The target is a HEPN domain-containing protein from Bacteria, and the sequence used here may be one domain of a longer protein. HEPN domains are small, mostly helical folds, often found in bacterial toxin-antitoxin systems. The binder is a nanobody, a single antibody domain that meets its target mainly through three loops, CDR1, CDR2 and CDR3. Every complex and every verdict on binding below came from a structure prediction model; nothing was measured in the laboratory.

Target sequence: MRAEAERWFRFAEEDLRVAALVFEEQIYTQTCFHAQQAVEKILKGLLVYQERLPPKTHALLYLWEQLSPNPLSDFKEEISLLNLFYAPTRYPDALPGSLPDGYPSKDIAEKALQWATAIYQRAQEYIKRSAIE

Starting nanobody sequence: QVQLVESGGGLVQAGGSLRLSCVVSGSISGYYNVGWYRQAPGKQRELVAAITSTGLTNYVDSVKGRFTISKDNAKKTVYLQMNSLKPEDTADYFCNLTILGRELTSVWGQGTQVTVSS

Backbone model:
Amino acid sequence: MRAEAERWFRFAEEDLRVAALVFEEQIYTQTCFHAQQAVEKILKGLLVYQERLPPKTHALLYLWEQLSPNPLSDFKEEISLLNLFYAPTRYPDALPGSLPDGYPSKDIAEKALQWATAIYQRAQEYIKRSAIE
Amino acid sequence: QVQLVESGGGLVQAGGSLRLSCVVSGSISGYYNVGWYRQAPGKQRELVAAITSTGLTNYVDSVKGRFTISKDNAKKTVYLQMNSLKPEDTADYFCNLTILGRELTSVWGQGTQVTVSS
């Protein structure tokens, strides 16, 4: 279970690194997608760490709600917004700073990257603290 | 190798101010994020504020309007200006640097204690 959780986290790290690379190349749709993918894998890794079978879903809030204890309880809003970036072809017009054609702005993409990075850090601290206990 | 040194903590009366500094030594190659975190006894480290390599900032609600994160690229230093301090802000404050380069690198400083007395 610990080794499987670590595999999920390694894949999440890869998505974060890809998100940063494509952000530097101004490919903001891919930045948002990989930030969302990183968080999905983080959530699944945490569920596996808690000895649970992760649901086969892309619904970040559903995965988030399954965590008990929930080390990401203060990230509900960010996870809700990140969930919108899974959509394959466009993003909802309701996103702050979205362009009229549904493409994410630089600001939106950088927020997605920052949120995913913070969630990754919180998950790693939770794992580290739990291993000591 | 990259290292972080925090400073600026101390004892302050409620309503007072402190400025924390996080000095980065070593090379940063790639996109990065610097976060200030705090940890009260028996609690999990929580994010307080963060700033990215491009200057994008983020704050938790409990510090918005009171705390300001900023950076000085020439000095390789990230600051947390803490105003209108409350006893609830009492904690160890830690700086984290996360570099999303060819490898993900995450480094923590040693922490600096902030105590806000009423």

Residues are numbered sequentially along each chain as shown, not by an antibody numbering scheme.

The site lies mostly on helices of the target. Its nonpolar part includes L16, A20, F23, L113 and A118, with W115 and Y120 adding aromatic surface. Around these sit many charged side chains: acidic E13, E24, E78, E110 and E125, and basic R17, K111, R122 and R129. Q114, T117 and Q121 offer polar contacts. A binder here therefore has to satisfy greasy and charged surface side by side.

In the starting model, CDR1 placed Y31 against F23, E110 and L113 of the target, with a hydrogen bond to E110, while N33 bonded to Q114. In CDR2, T52 and T54 both bonded to E110, and L56 lay along E110 and K111. CDR3 contributed the most: T98 met T117 and Q121, L100 sat against A20 and L113, the backbones of G101 and R102 bonded to R17, L104 covered E13, L16, R17 and Y120, and S106 bonded to Q121.

## G101→N

Upon G101→N, a substitution in the binder's CDR3, the complex with the target was predicted to form less readily. G101 has no side chain, and its contribution had been a backbone hydrogen bond to the target's R17. N101 lost that bond and was left with only a marginal contact to R17. Asparagine brought a polar side chain, but it found no partner on the target. The contacts do not settle how much the lost bond mattered, so the cause stays open. The best design so far remained the starting nanobody.

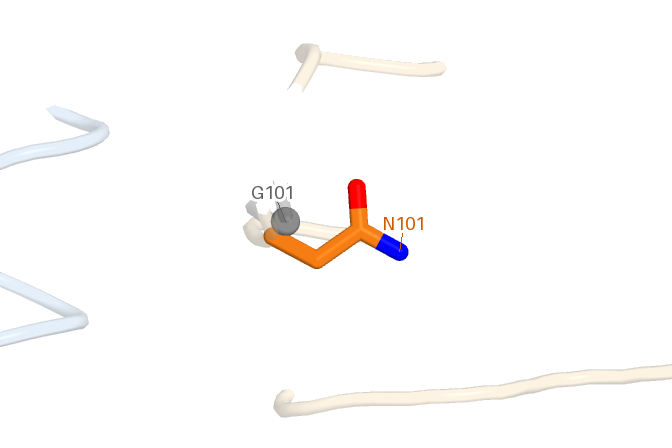
Close-up of G101→N, with the old side chain in gray and the new one in orange; target residues would be blue, but none is close enough to be drawn. The close-ups each come from a single predicted structure, whose polar contacts are dashed; the text follows the consensus of the predictions, so the two can differ.

## G101→V

Binding-wise, the G101→V variant was predicted to be badly impaired. This substitution put a branched, nonpolar side chain at the same CDR3 position. V101 lay against the target's L21, a nonpolar contact that looks reasonable by itself, and Y31 gained a backbone hydrogen bond to E24. The bond from the backbone of residue 101 to R17 was gone. Two new contacts came with a much worse prediction, and the contact list does not explain why. Counting contacts is not enough to judge a substitution. G101 was kept.

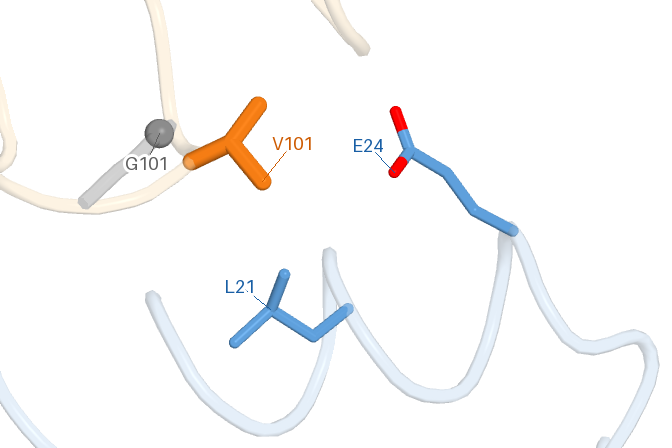
Close-up of G101→V, with the target's L21 and E24 drawn.

## Y31→I

Predicted binding strength for the Y31→I variant seemed far lower than for the best design so far. Y31, in CDR1, had used its ring against F23, E110 and L113 of the target and had also bonded to E110. Isoleucine is nonpolar, so it could in principle suit F23 and L113, but it has neither the aromatic ring nor the hydroxyl group. The model did not place this variant firmly enough for its new contacts to be read. The likely inference is that this spot, where nonpolar surface meets an acid, needs both the ring and the polar group of tyrosine.

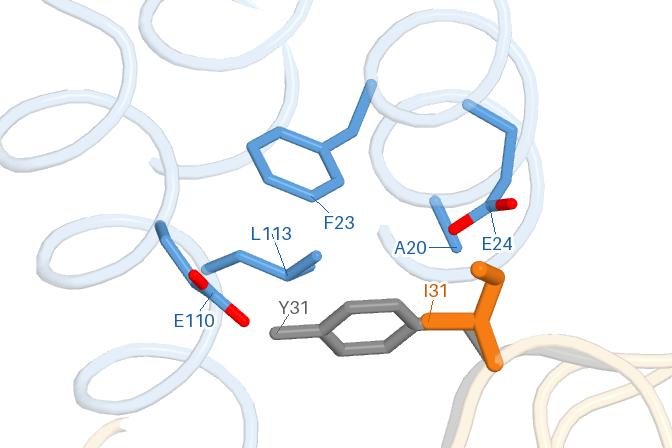
Close-up of Y31→I, laid onto the earlier design's pose, with the target's A20, F23, E24, E110 and L113 drawn.

## Y31→I/S106→Y

As a variant of the best design so far, Y31→I/S106→Y was predicted to be a much weaker binder of the target. The first substitution repeated the CDR1 change just described. The second replaced S106, a small CDR3 residue bonded to the target's Q121, with a large aromatic one. Again the predicted placement was too uncertain to give trustworthy contacts at either position. Y31→I alone had already been heavily penalized, so this pair cannot show whether Y106 helped, harmed or did nothing. It shows only that Y106 did not rescue the loss of Y31.

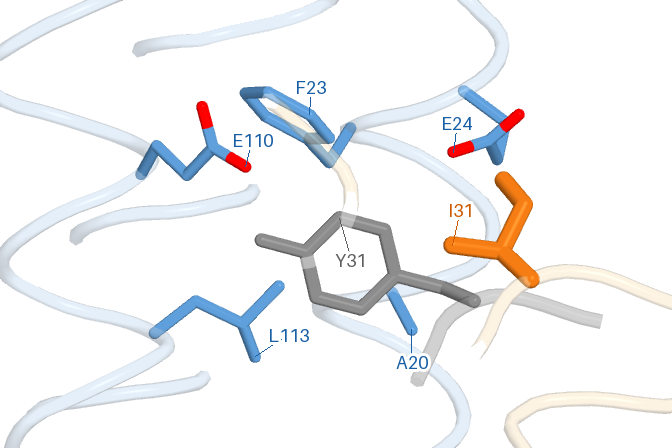
Close-up of the Y31→I part of the double variant, laid onto the earlier design's pose, with the target's A20, F23, E24, E110 and L113 drawn.

## T98→S

Should the binder carry T98→S, its affinity for the target was predicted to fall steeply. T98 sits in CDR3, where it lay against the target's T117 and bonded to Q121. Serine keeps the hydroxyl group but lacks threonine's methyl group, so the substitution removes very little. Even so, the model offered no dependable placement from which to read S98's contacts. A plausible reason is the missing methyl group, which would have left T117 less well covered. T98 stayed in the best design so far.

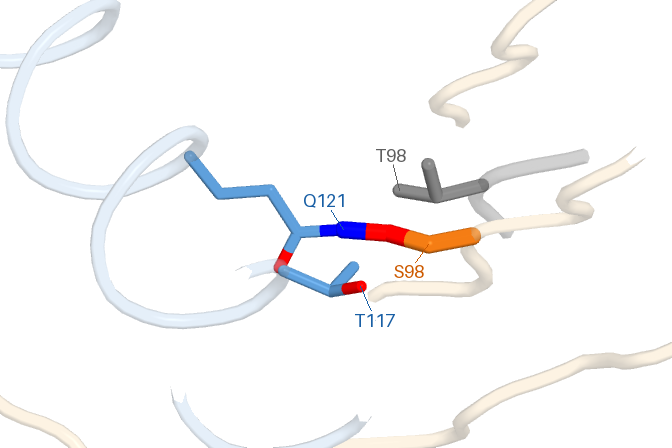
Close-up of T98→S, with the target's T117 and Q121 drawn.

## T98→P

The T98→P variant was set against the best design so far, and its predicted binding to the target was found to be far inferior. Proline is nonpolar and has some bulk to offer T117, but it has no hydroxyl group with which to replace the side chain's polar contact to Q121. The binder's position was once more too poorly defined for new contacts to be listed. Serine kept the hydroxyl without the methyl, while proline kept nonpolar bulk without the hydroxyl. Both fared badly, which suggests that threonine's combination of the two is what suits this place.

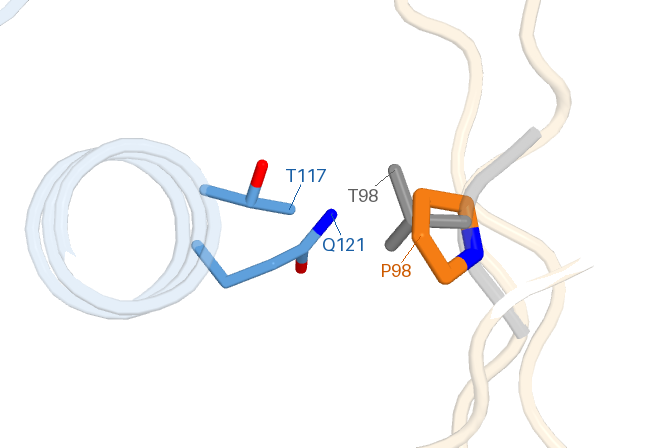
Close-up of T98→P, laid onto the earlier design's pose, with the target's T117 and Q121 drawn.

## L100→N

Upon L100→N, the complex with the target was predicted to form much less readily. L100, in CDR3, had rested against A20 and L113, in the nonpolar part of the target's site. Asparagine is shorter than leucine and carries a polar amide. No reliable set of contacts could be read for N100. The probable cause is a mismatch in polarity: a side chain that prefers water was put where the target offers mainly nonpolar surface. L100 was retained.

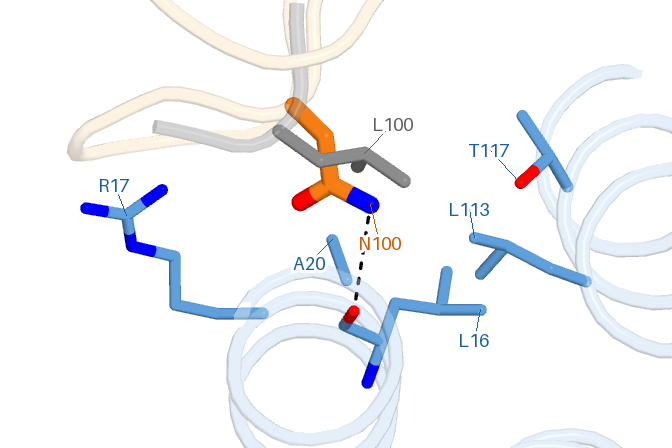
Close-up of L100→N, with the target's L16, R17, A20, L113 and T117 drawn.

## T54→H

Binding-wise, the T54→H variant was predicted to be improved. T54, in CDR2, had touched and bonded to the target's E110. The larger histidine reached different residues, lying against F23 and E24 and bonding to E24. Contacts shifted elsewhere too: L100 gained L16 but lost L113, and L104 lost its contact with R17. A fair inference is that an aromatic side chain with polar nitrogens suits a place where a phenylalanine neighbors an acid. H54 was carried forward, so the best design so far was now the starting nanobody with T54→H.

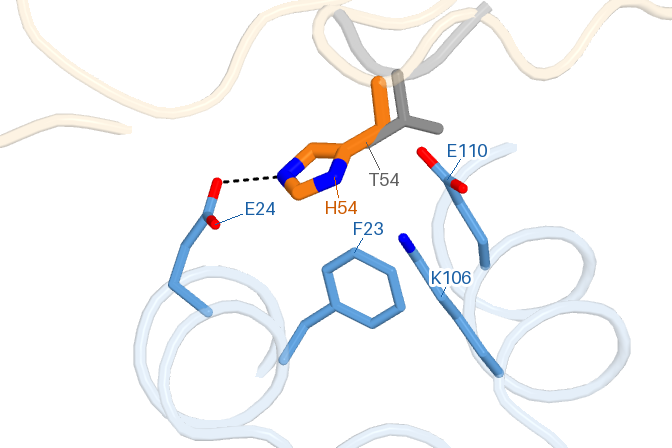
Close-up of T54→H, with the target's F23, E24, K106 and E110 drawn.

## T98→S, with H54 in place

Predicted binding strength for the T98→S variant seemed far lower than for the best design so far. This was the earlier CDR3 substitution, now tried beside H54. This time the contacts could be read: S98 kept the hydrogen bond to the target's Q121 but no longer lay against T117. That fits the earlier inference that threonine's methyl group matters as well as its hydroxyl. The hydrogen bond alone did not preserve the prediction, and T98 was kept again.

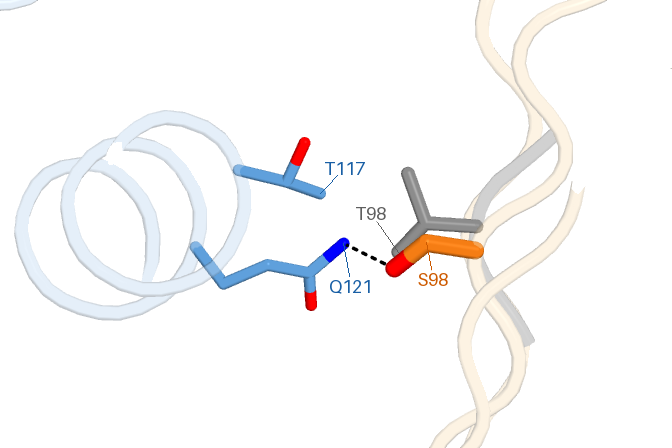
Close-up of T98→S on the H54 background, with the target's T117 and Q121 drawn.

## H54→G

As a variant of the best design so far, H54→G was predicted to be a much weaker binder of the target. Glycine has no side chain, so the contacts of H54 with F23 and E24 disappeared, along with the bond to E24. G54 kept only a slight contact with E110, and L100 lost its contact with L16. The simplest inference is that the side chain at this CDR2 position does real work, and that nothing nearby made up for its removal. H54 stayed.

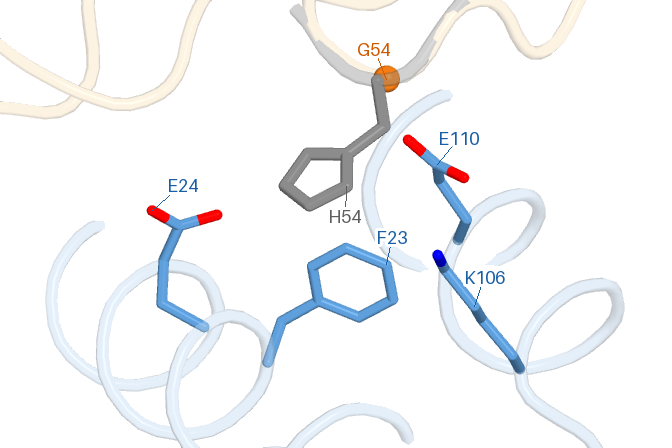
Close-up of H54→G, with the target's F23, E24, K106 and E110 drawn.

## T52→D

Should the binder carry T52→D, its affinity for the target was predicted to fall sharply. T52, in CDR2, had bonded to E110 and rested against E110 and Q114. Aspartate is negatively charged, and so is E110, so D52 set two like charges close together. Y31 lost its contact and its bond with E110, and H54 no longer lay against E24. New contacts of N33 and L56 with Q114 did not compensate, and the binder's R45 came near the target's R129, another pair of like charges. Repulsion between D52 and E110 is the likely main cause.

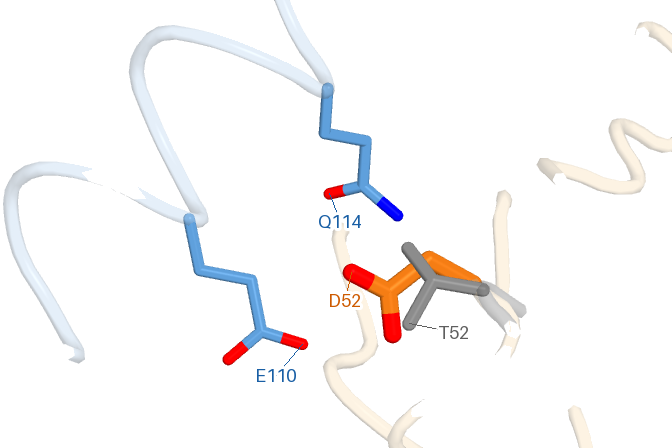
Close-up of T52→D, with the target's E110 and Q114 drawn.

## N33→V/S106→N

The N33→V/S106→N variant was set against the best design so far, and its predicted binding to the target was found to be superior. In CDR1, N33 had bonded to Q114; the nonpolar V33 gave up that bond and lay against T117 instead. In CDR3, N106 kept the bond to Q121 that S106 had made. A50 of the binder also gained contact with Q114. The two substitutions came together, so the gain cannot be assigned to either one. Both were carried forward, joining H54 in the best design so far.

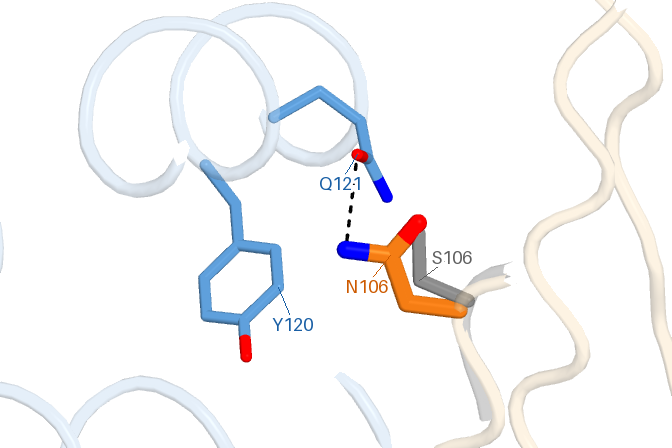
Close-up of the S106→N part of the double variant, with the target's Y120 and Q121 drawn.

## N106→I

Upon N106→I, the complex with the target was predicted to form less readily. Isoleucine's side chain cannot hydrogen bond, so N106's bond to Q121 was lost and only slight contact with Y120 and Q121 remained. Y37 picked up a bond to Q121, but V33 lost T117, and R45 lost both its backbone bond to R122 and its salt bridge with E125. A nonpolar side chain probably suits this polar edge of the site poorly. N106 was kept.

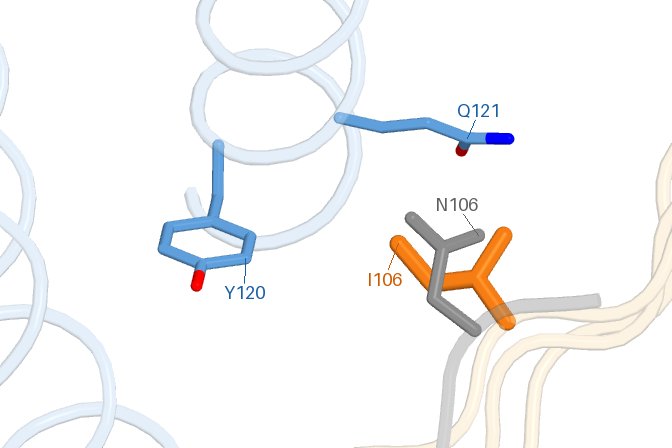
Close-up of N106→I, with the target's Y120 and Q121 drawn.

## V33→T

Binding-wise, the V33→T variant was predicted to be impaired. Threonine is close to valine in size but carries a hydroxyl group. T33 bonded to Q114 and lay against it, while V33's contact with T117 was lost. So were A50's contact with Q114, N96's with Q121 and W108's bond to E125. The extra hydrogen bond brought no predicted benefit, which suggests that nonpolar character is worth more than polarity at this CDR1 position.

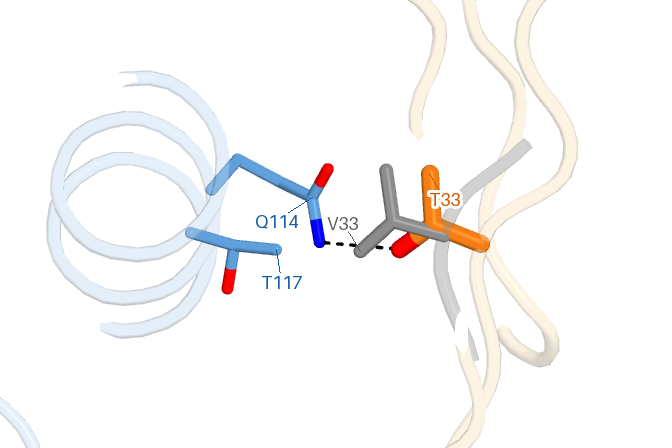
Close-up of V33→T, with the target's Q114 and T117 drawn.

## V33→F/L56→G

Predicted binding strength for the V33→F/L56→G variant seemed far lower than for the best design so far. F33, though larger and nonpolar, made only a faint contact with T117. In CDR2, G56 gave up the cover that L56 had provided over E110 and K111. R45 lost its links to R122 and E125, and A50 lost Q114, while Y37 gained a bond to Q121. Too much bulk at 33 and too little at 56 are both possible causes, and nothing here separates them.

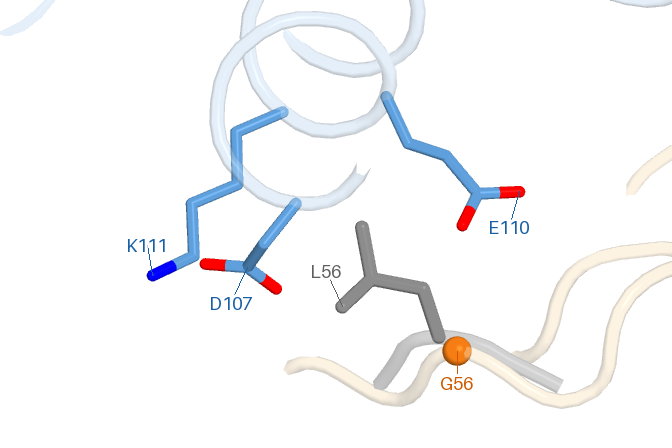
Close-up of the L56→G part of the double variant, with the target's D107, E110 and K111 drawn.

## N58→D

As a variant of the best design so far, N58→D was predicted to be a stronger binder of the target. N58, in CDR2, had only grazed Q114 and W115. D58 formed a hydrogen bond to W115, although its negative charge also sat close to that of E78. L104 regained contact with R17. The new bond may outweigh the unfavorable charge pair, but the contacts do not prove it. D58 was carried forward, alongside V33, H54 and N106.

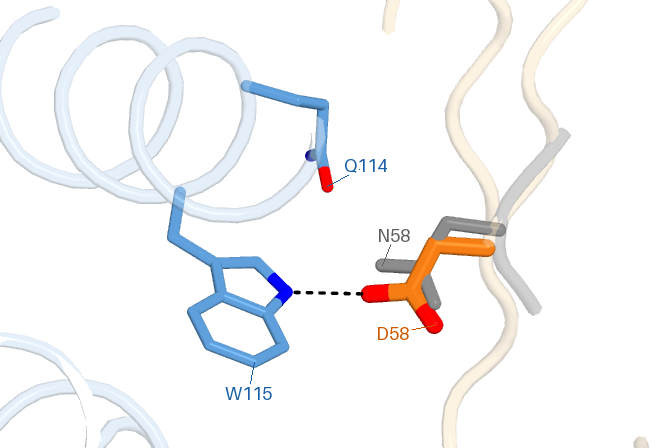
Close-up of N58→D, with the target's Q114 and W115 drawn.

## G101→Q

Should the binder carry G101→Q, its affinity for the target was predicted to hold steady. Q101 made no lasting contact with the target, the backbone bond to R17 was lost, and H54 no longer lay against E24. Those losses would suggest a penalty, yet none was predicted. The bond from residue 101 therefore seems less decisive than it looked, at least on this background, and the contacts do not explain why glutamine was tolerated. The best design so far kept G101.

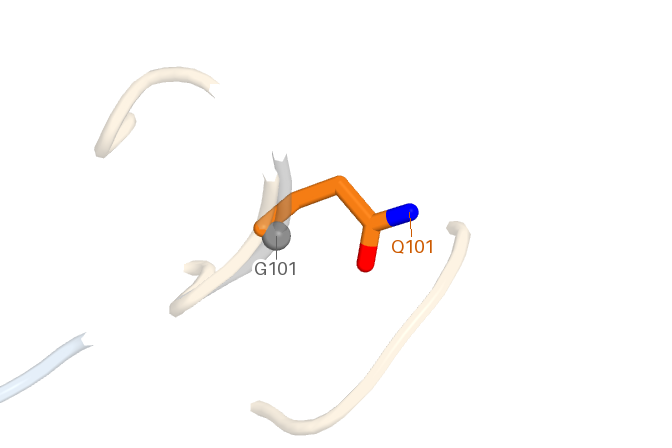
Close-up of G101→Q, with no target residue close enough to be drawn.

## The final design

The overall best was the variant completed by N58→D. It differs from the starting nanobody by N33→V, T54→H, N58→D and S106→N, and its predicted binding is far better than the start's.

Final nanobody sequence: QVQLVESGGGLVQAGGSLRLSCVVSGSISGYYVVGWYRQAPGKQRELVAAITSHGLTDYVDSVKGRFTISKDNAKKTVYLQMNSLKPEDTADYFCNLTILGRELTNVWGQGTQVTVSS

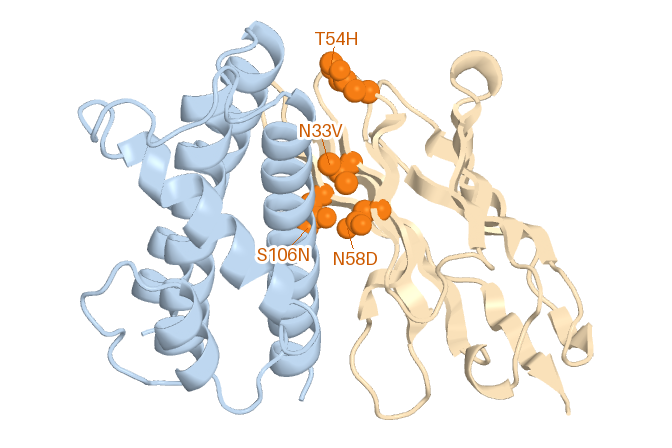
The whole final complex, with the target in pale blue, the binder in pale orange, and the side chains that differ from the start as orange spheres.

## What this target wants from a binder

The predictions favor a binder that covers the nonpolar patch while answering the polar and acidic residues around it. At position 31 they favor tyrosine, which meets A20, F23 and L113 and bonds to E110; isoleucine was a poor replacement. At 100 they favor leucine against L16 and A20, and disfavor polar asparagine. At 98 they favor threonine, whose methyl and hydroxyl groups both seem useful beside T117 and Q121.

In CDR2, histidine at 54 suits F23 and E24, and losing its side chain was costly. Position 52 should stay free of negative charge, because E110 is close by. Aspartate was nonetheless favored at 58, where it can bond to W115 despite nearby E78, so acids need judging place by place.

At 33, valine was favored over threonine, and at 106, asparagine over isoleucine. How much each contributed to their shared gain over the starting residues remains unknown. The final model shows N106 against Y120 rather than bonded to Q121, so that bond should not be treated as essential. Leucine at 56 covers E110 and K111, but its importance was never tested alone. At 101, glycine is a safe choice: glutamine matched it, while asparagine and valine did worse on the earlier background, for reasons the contacts leave open.